Side-chain changes in a minibinder against an SMC protein

The target was the chromosome segregation protein SMC from Natronoarchaeaceae, or possibly one domain of it.

Target sequence: MGLGSTAKKVQKLADRAEQLYAQLKDVRERVISLERQVEESNERVSALETDSEKQLVLLKAIAEEQGIDADQVLADAAIDEAEDDTEDAESESSTDGDATNDADESDESAESGTPSADA

Starting binder: SISMEFPIATARVKIAAKEIEKEMAILDKAIAAGSPKSTIQTALINALLAVNNIQNNLAILKIVYKEAKKELKKRKKKAKKKLGGNN

Every structure and every shift in binding described here was computed, and none was measured.

A17H/N52F was predicted to bind better than the starting binder and became the parent. The start could not be placed reliably on the target, whereas the mutant settled with H17, in its first helix, against target L48, and F52, in its second, against target A77, A78 and E81. Small alanines plausibly left room for a ring to lie flat, but the two changes came together, so neither could take the credit alone.

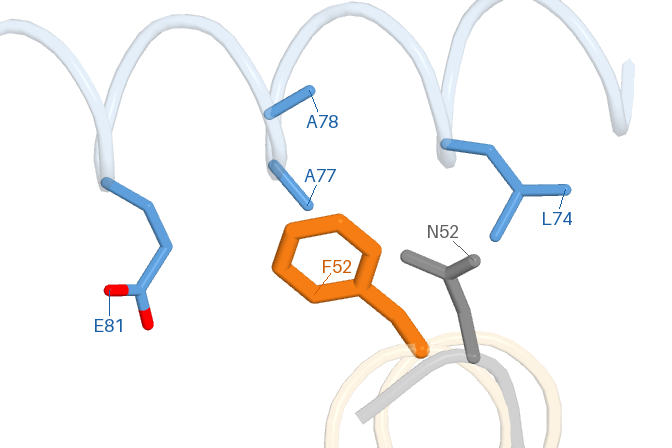
N52F beside target L74, A77, A78 and E81, with the old side chain in gray, the new one in orange and target residues in blue. Here and below, any dashes link polar atoms that lie close in one sampled model; the text goes by what most predictions agree on, which may be fewer bonds.

I54R/R75L, both in the second helix, was less likely to bind, by the model. I54 had only grazed target S52, and R54 made a hydrogen bond to target Q55, which binder V51 now also touched. However, L75 did not keep the arginine's contact with target V31, and binder H17, I40 and L44 came away from target L48, Q66 and L59, respectively. The lost packing may have outweighed the new bond.

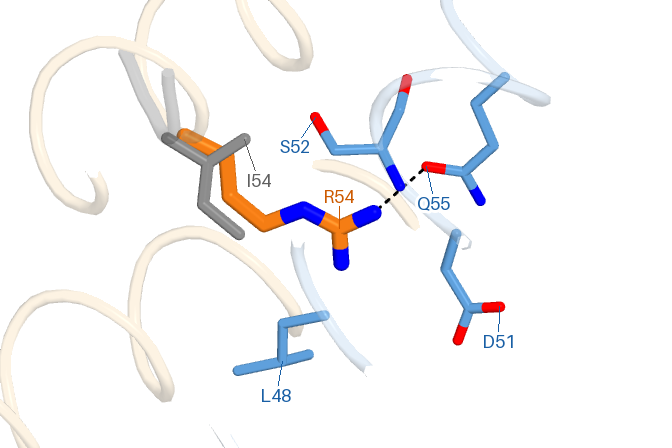
I54R with target L48, D51, S52 and Q55.

L44K was expected to hurt badly. In the parent, this second-helix leucine sat among target L59, I62, A63, Q66 and I68, and with lysine no dependable binding mode emerged. The likely reason was the cost of putting a charge into a mostly hydrophobic patch.

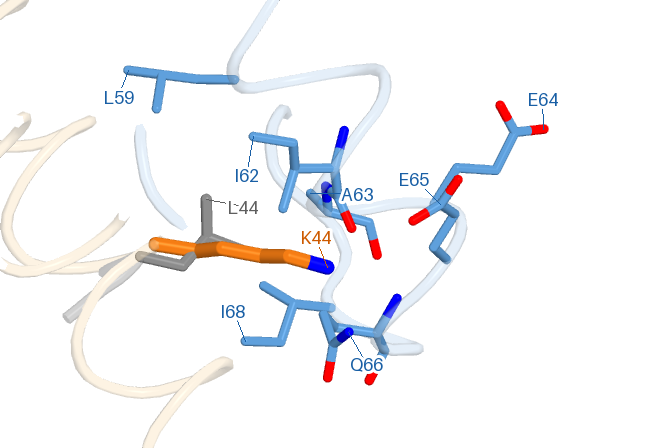
L44K laid onto the parent's pose, with target L59, I62, A63, E64, E65, Q66 and I68.

F6Y/I54V left predicted binding about the same, and the parent stayed. In the first helix, Y6 kept the phenylalanine's packing against target V38 and S41 and added hydrogen bonds to S41 and the V38 backbone. V54, like isoleucine, only brushed target S52. The pose shifted, bringing binder K76 onto target I32 while binder L48, L58 and K62 lost target V73, L48 and V45, respectively, so gains and losses may have cancelled.

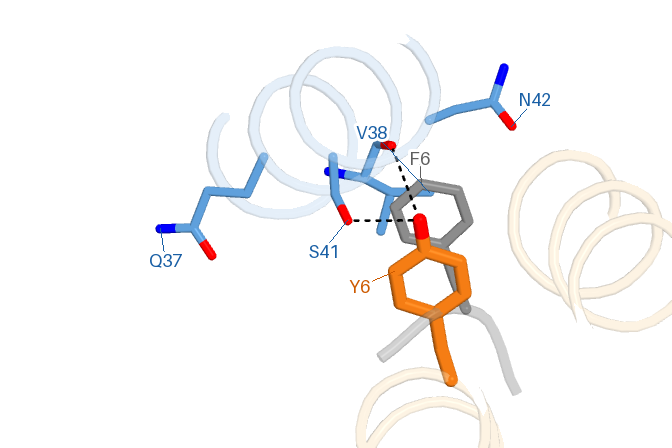
F6Y with target Q37, V38, S41 and N42.

The V51T mutant was predicted to bind worse. Valine, midway along the second helix, had rested on target L56 and L59. Threonine kept L56, touched S52 and hydrogen-bonded to Q55 on the target, but gave up L59. Binder L44 also lost L59 and binder I40 lost target Q66, although binder L48 reached target K60. Threonine is close to valine in shape, which suggested that its hydroxyl disturbed the nonpolar packing.

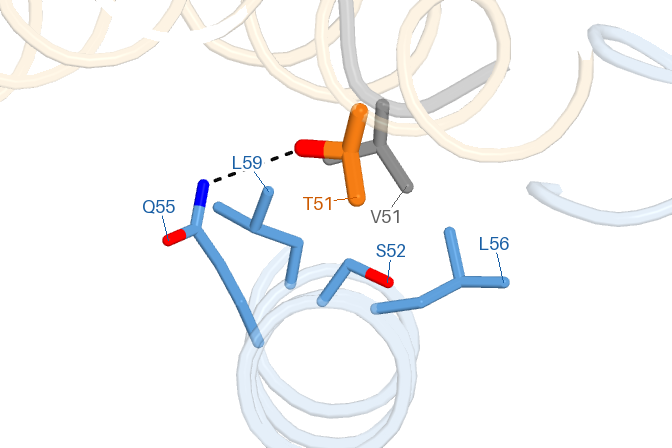
V51T with target S52, Q55, L56 and L59, the old binder laid onto the new pose.

With Y65F, the design was about as likely to bind as the parent, by the model, and the change was not kept. This second-helix ring still met target V38 and N42 and now also reached S41 and V45. Binder K69 closed onto target V38, while binder F6 left target S41. The hydroxyl appeared dispensable in this parent.

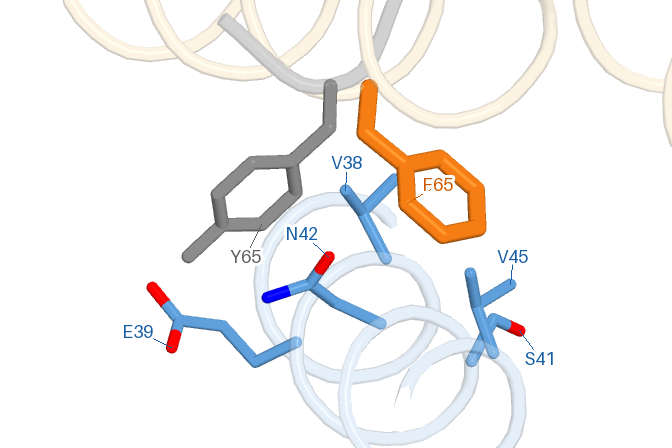
Y65F with target V38, E39, S41, N42 and V45.

One turn further along, K69V was expected to hurt. Both lysine and valine made only glancing contact with target V38, so the contacts did not explain the result.

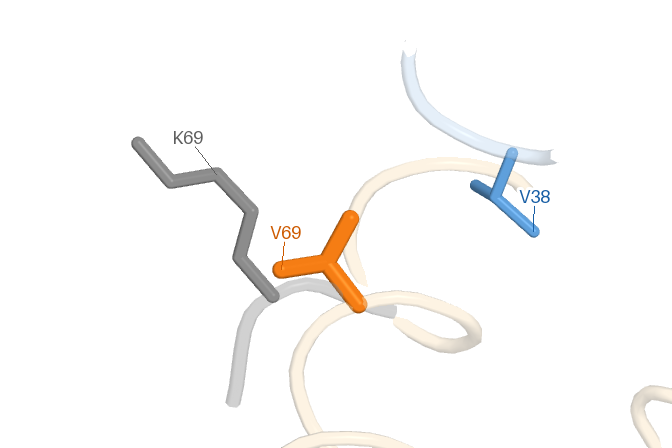
K69V next to target V38.

Predicted binding was also worse for the neighbouring A68W. Alanine had hardly reached target V38, while tryptophan lay against both L34 and V38. Elsewhere, binder I45 lost target V73 and binder R75 lost target V31. The bulky ring may have gained its local contacts by disturbing the fit along the rest of the helix.

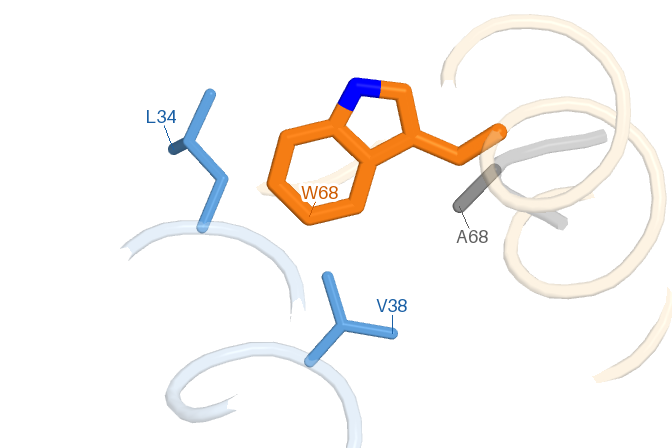
A68W with target L34 and V38.

I40N made the design far less likely to bind, by the model. Near the start of the second helix, isoleucine had leaned on target Q66, and the asparagine mutant had no trustworthy placement. Glutamine's methylene groups can pack against a nonpolar partner, and asparagine is also a poor helix former, so either packing or helix stability could have suffered.

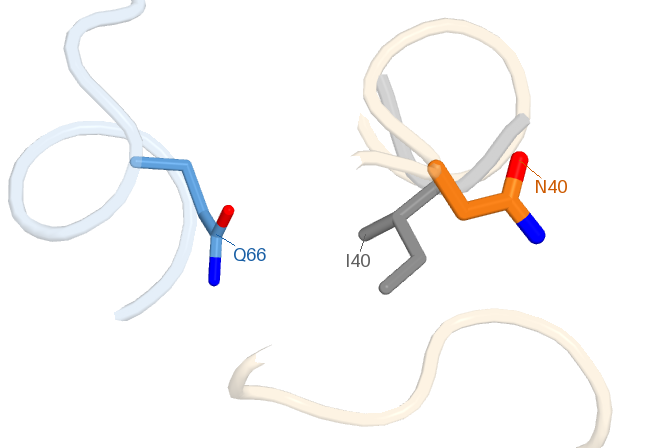
I40N next to target Q66.

A47T was predicted to bind worse. This second-helix alanine had sat against target L59, and with threonine the arrangement of the complex became uncertain. A branched, polar side chain probably fitted poorly where a methyl group had been enough.

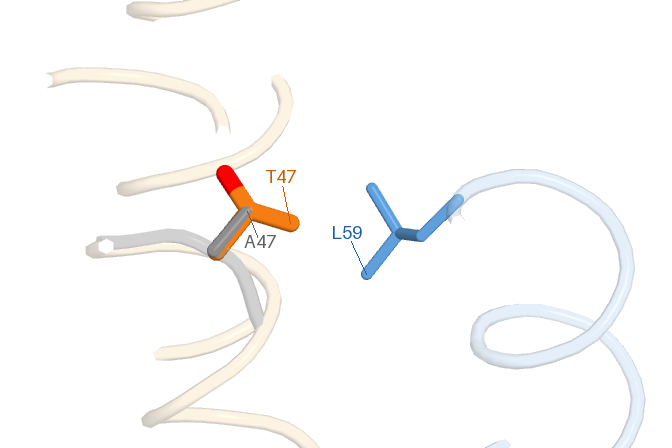
A47T laid onto the parent's pose, beside target L59.

For L72K, the prediction was much worse binding. Leucine, late in the second helix, had nestled among target V31, L34, E35 and V38, and the mutant could not be positioned with confidence. Lysine might in principle have paired with target E35, but the surrounding valines and leucine apparently called for a hydrophobic partner.

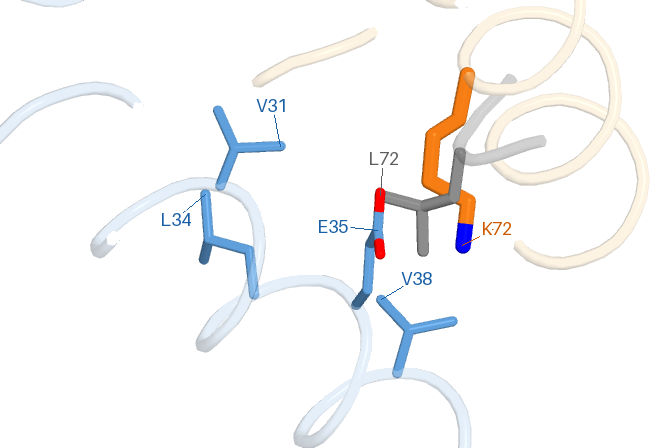
L72K with target V31, L34, E35 and V38.

I54F was predicted to bind far better and became the new parent. Where isoleucine had skimmed target S52, phenylalanine spread across target L48, E49 and S52. In the first helix, H17 gained a hydrogen bond to target D51 and I20 met target Q55. The apparent costs were that binder E21 approached the similarly charged target D51 and binder L58 lost target L48. The ring seemed to fill space that isoleucine and valine had left open and that arginine had not packed into.

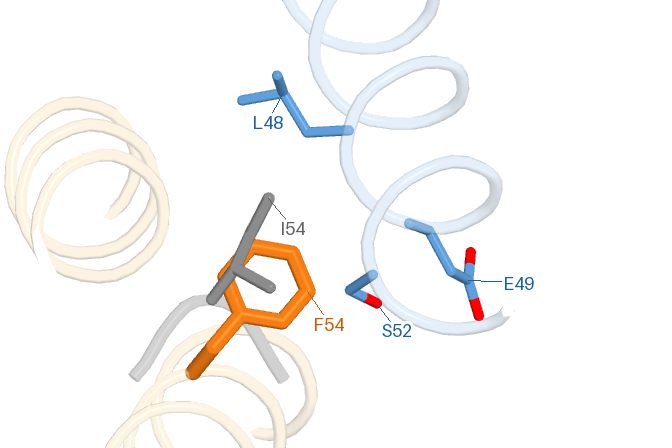
I54F with target L48, E49 and S52.

F52H was expected to hurt a great deal. Phenylalanine had covered target A77, A78 and E81, whereas histidine touched target L74 instead. The newly gained contacts of binder H17 and I20 disappeared, as did a close approach of binder K14 to the likewise positive target R44. This single change suggested that a smaller, more polar ring could not stand in for phenylalanine.

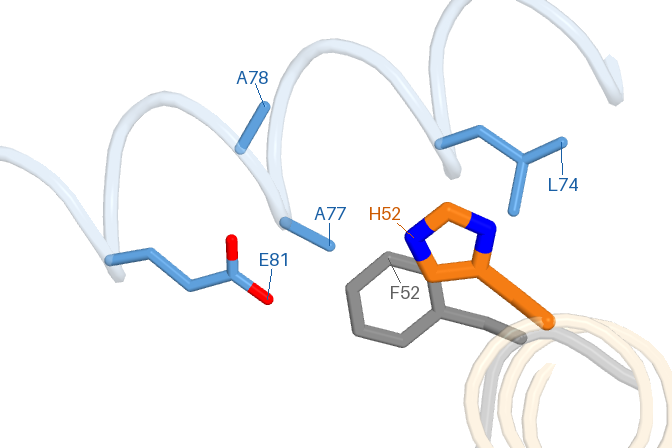
F52H with target L74, A77, A78 and E81.

By the model, L48R/F52N was much less likely to bind. Binder L48 had lain against target L59, A70 and V73, and F52 against target A77, A78 and E81. With both replaced, no convincing complex formed. Each change put a charged or polar group on a largely nonpolar surface, and their shares of the damage could not be separated.

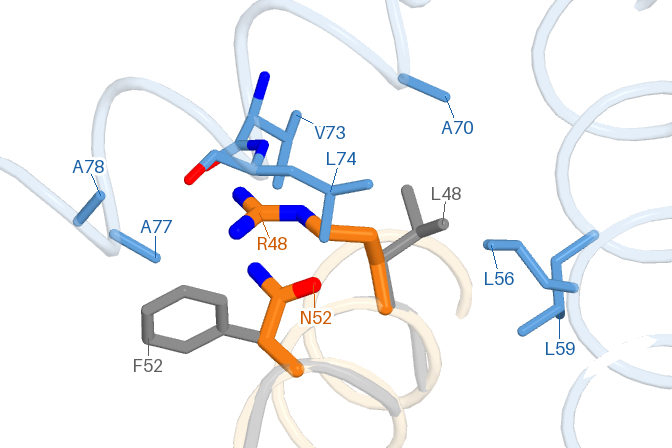
L48R/F52N laid onto the parent's pose, with target L56, L59, A70, V73, L74, A77 and A78.

L61Y was expected to help and was carried forward. Tyrosine preserved this second-helix leucine's contact with target V45 and added a hydrogen bond to target N42. It probably suited the spot because its ring served the nonpolar neighbour and its hydroxyl the polar one, with no packing sacrificed.

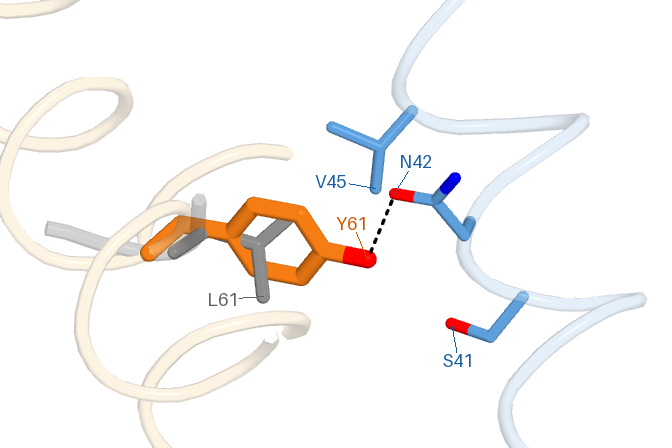
L61Y with target S41, N42 and V45.

Q41V made little difference to predicted binding and was not adopted. Glutamine, early in the second helix, had touched target I68 and hydrogen-bonded to the backbone of target Q66. Valine kept only the I68 contact, but binder K37 picked up a bond to that backbone, perhaps compensating. Binder I2 also gained target L34, while binder I45 lost target V73.

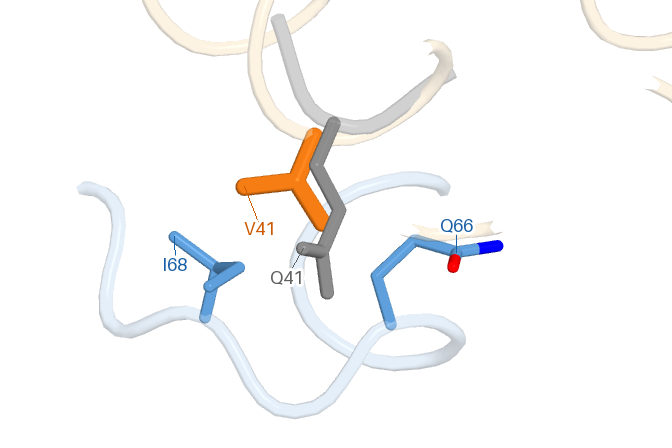
Q41V with target Q66 and I68.

The best design overall carried A17H/N52F/I54F/L61Y. It had a confidently modelled interface and was predicted to bind far better than the start.

Final binder: SISMEFPIATARVKIAHKEIEKEMAILDKAIAAGSPKSTIQTALINALLAVFNFQNNLAIYKIVYKEAKKELKKRKKKAKKKLGGNN

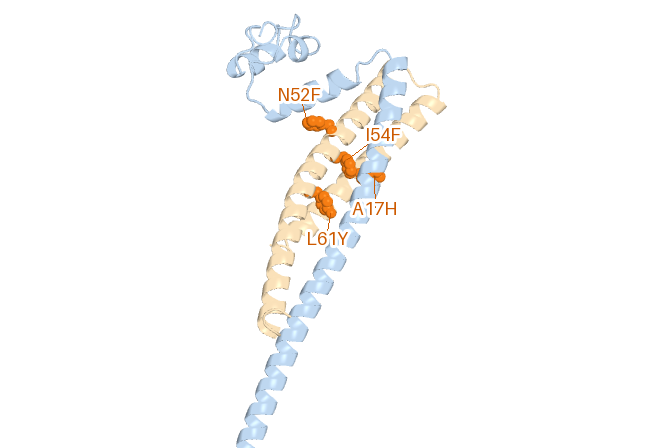
The whole final complex, with the target in pale blue, the binder in pale orange and the side chains of A17H/N52F/I54F/L61Y as orange spheres.

The predictions favored a long, mostly hydrophobic stripe on the binder's second helix, supported by first-helix residues such as H17. At one end, binder I40, L44, a small A47, L48 and V51 covered the target from L56 to V73, and toward the other, binder L72 sat by target L34 and V38. Phenylalanine was preferred at binder positions 52 and 54, facing target A77 and A78 and target L48, E49 and S52, respectively, while tyrosine at 61 combined packing with a hydrogen bond. In the final model, binder K62, K69 and K76 also formed salt bridges with target E49, E39 and E35, in that order. Binder positions 41 and 65 tolerated the substitutions tried.

The predictions argued against lysine at binder 44 or 72, polar replacements at 40, 47, 51 or 52, tryptophan at 68 and valine at 69. They favored an added hydrogen bond when the packing around it survived, and gave no reward for bonds gained at that packing's expense.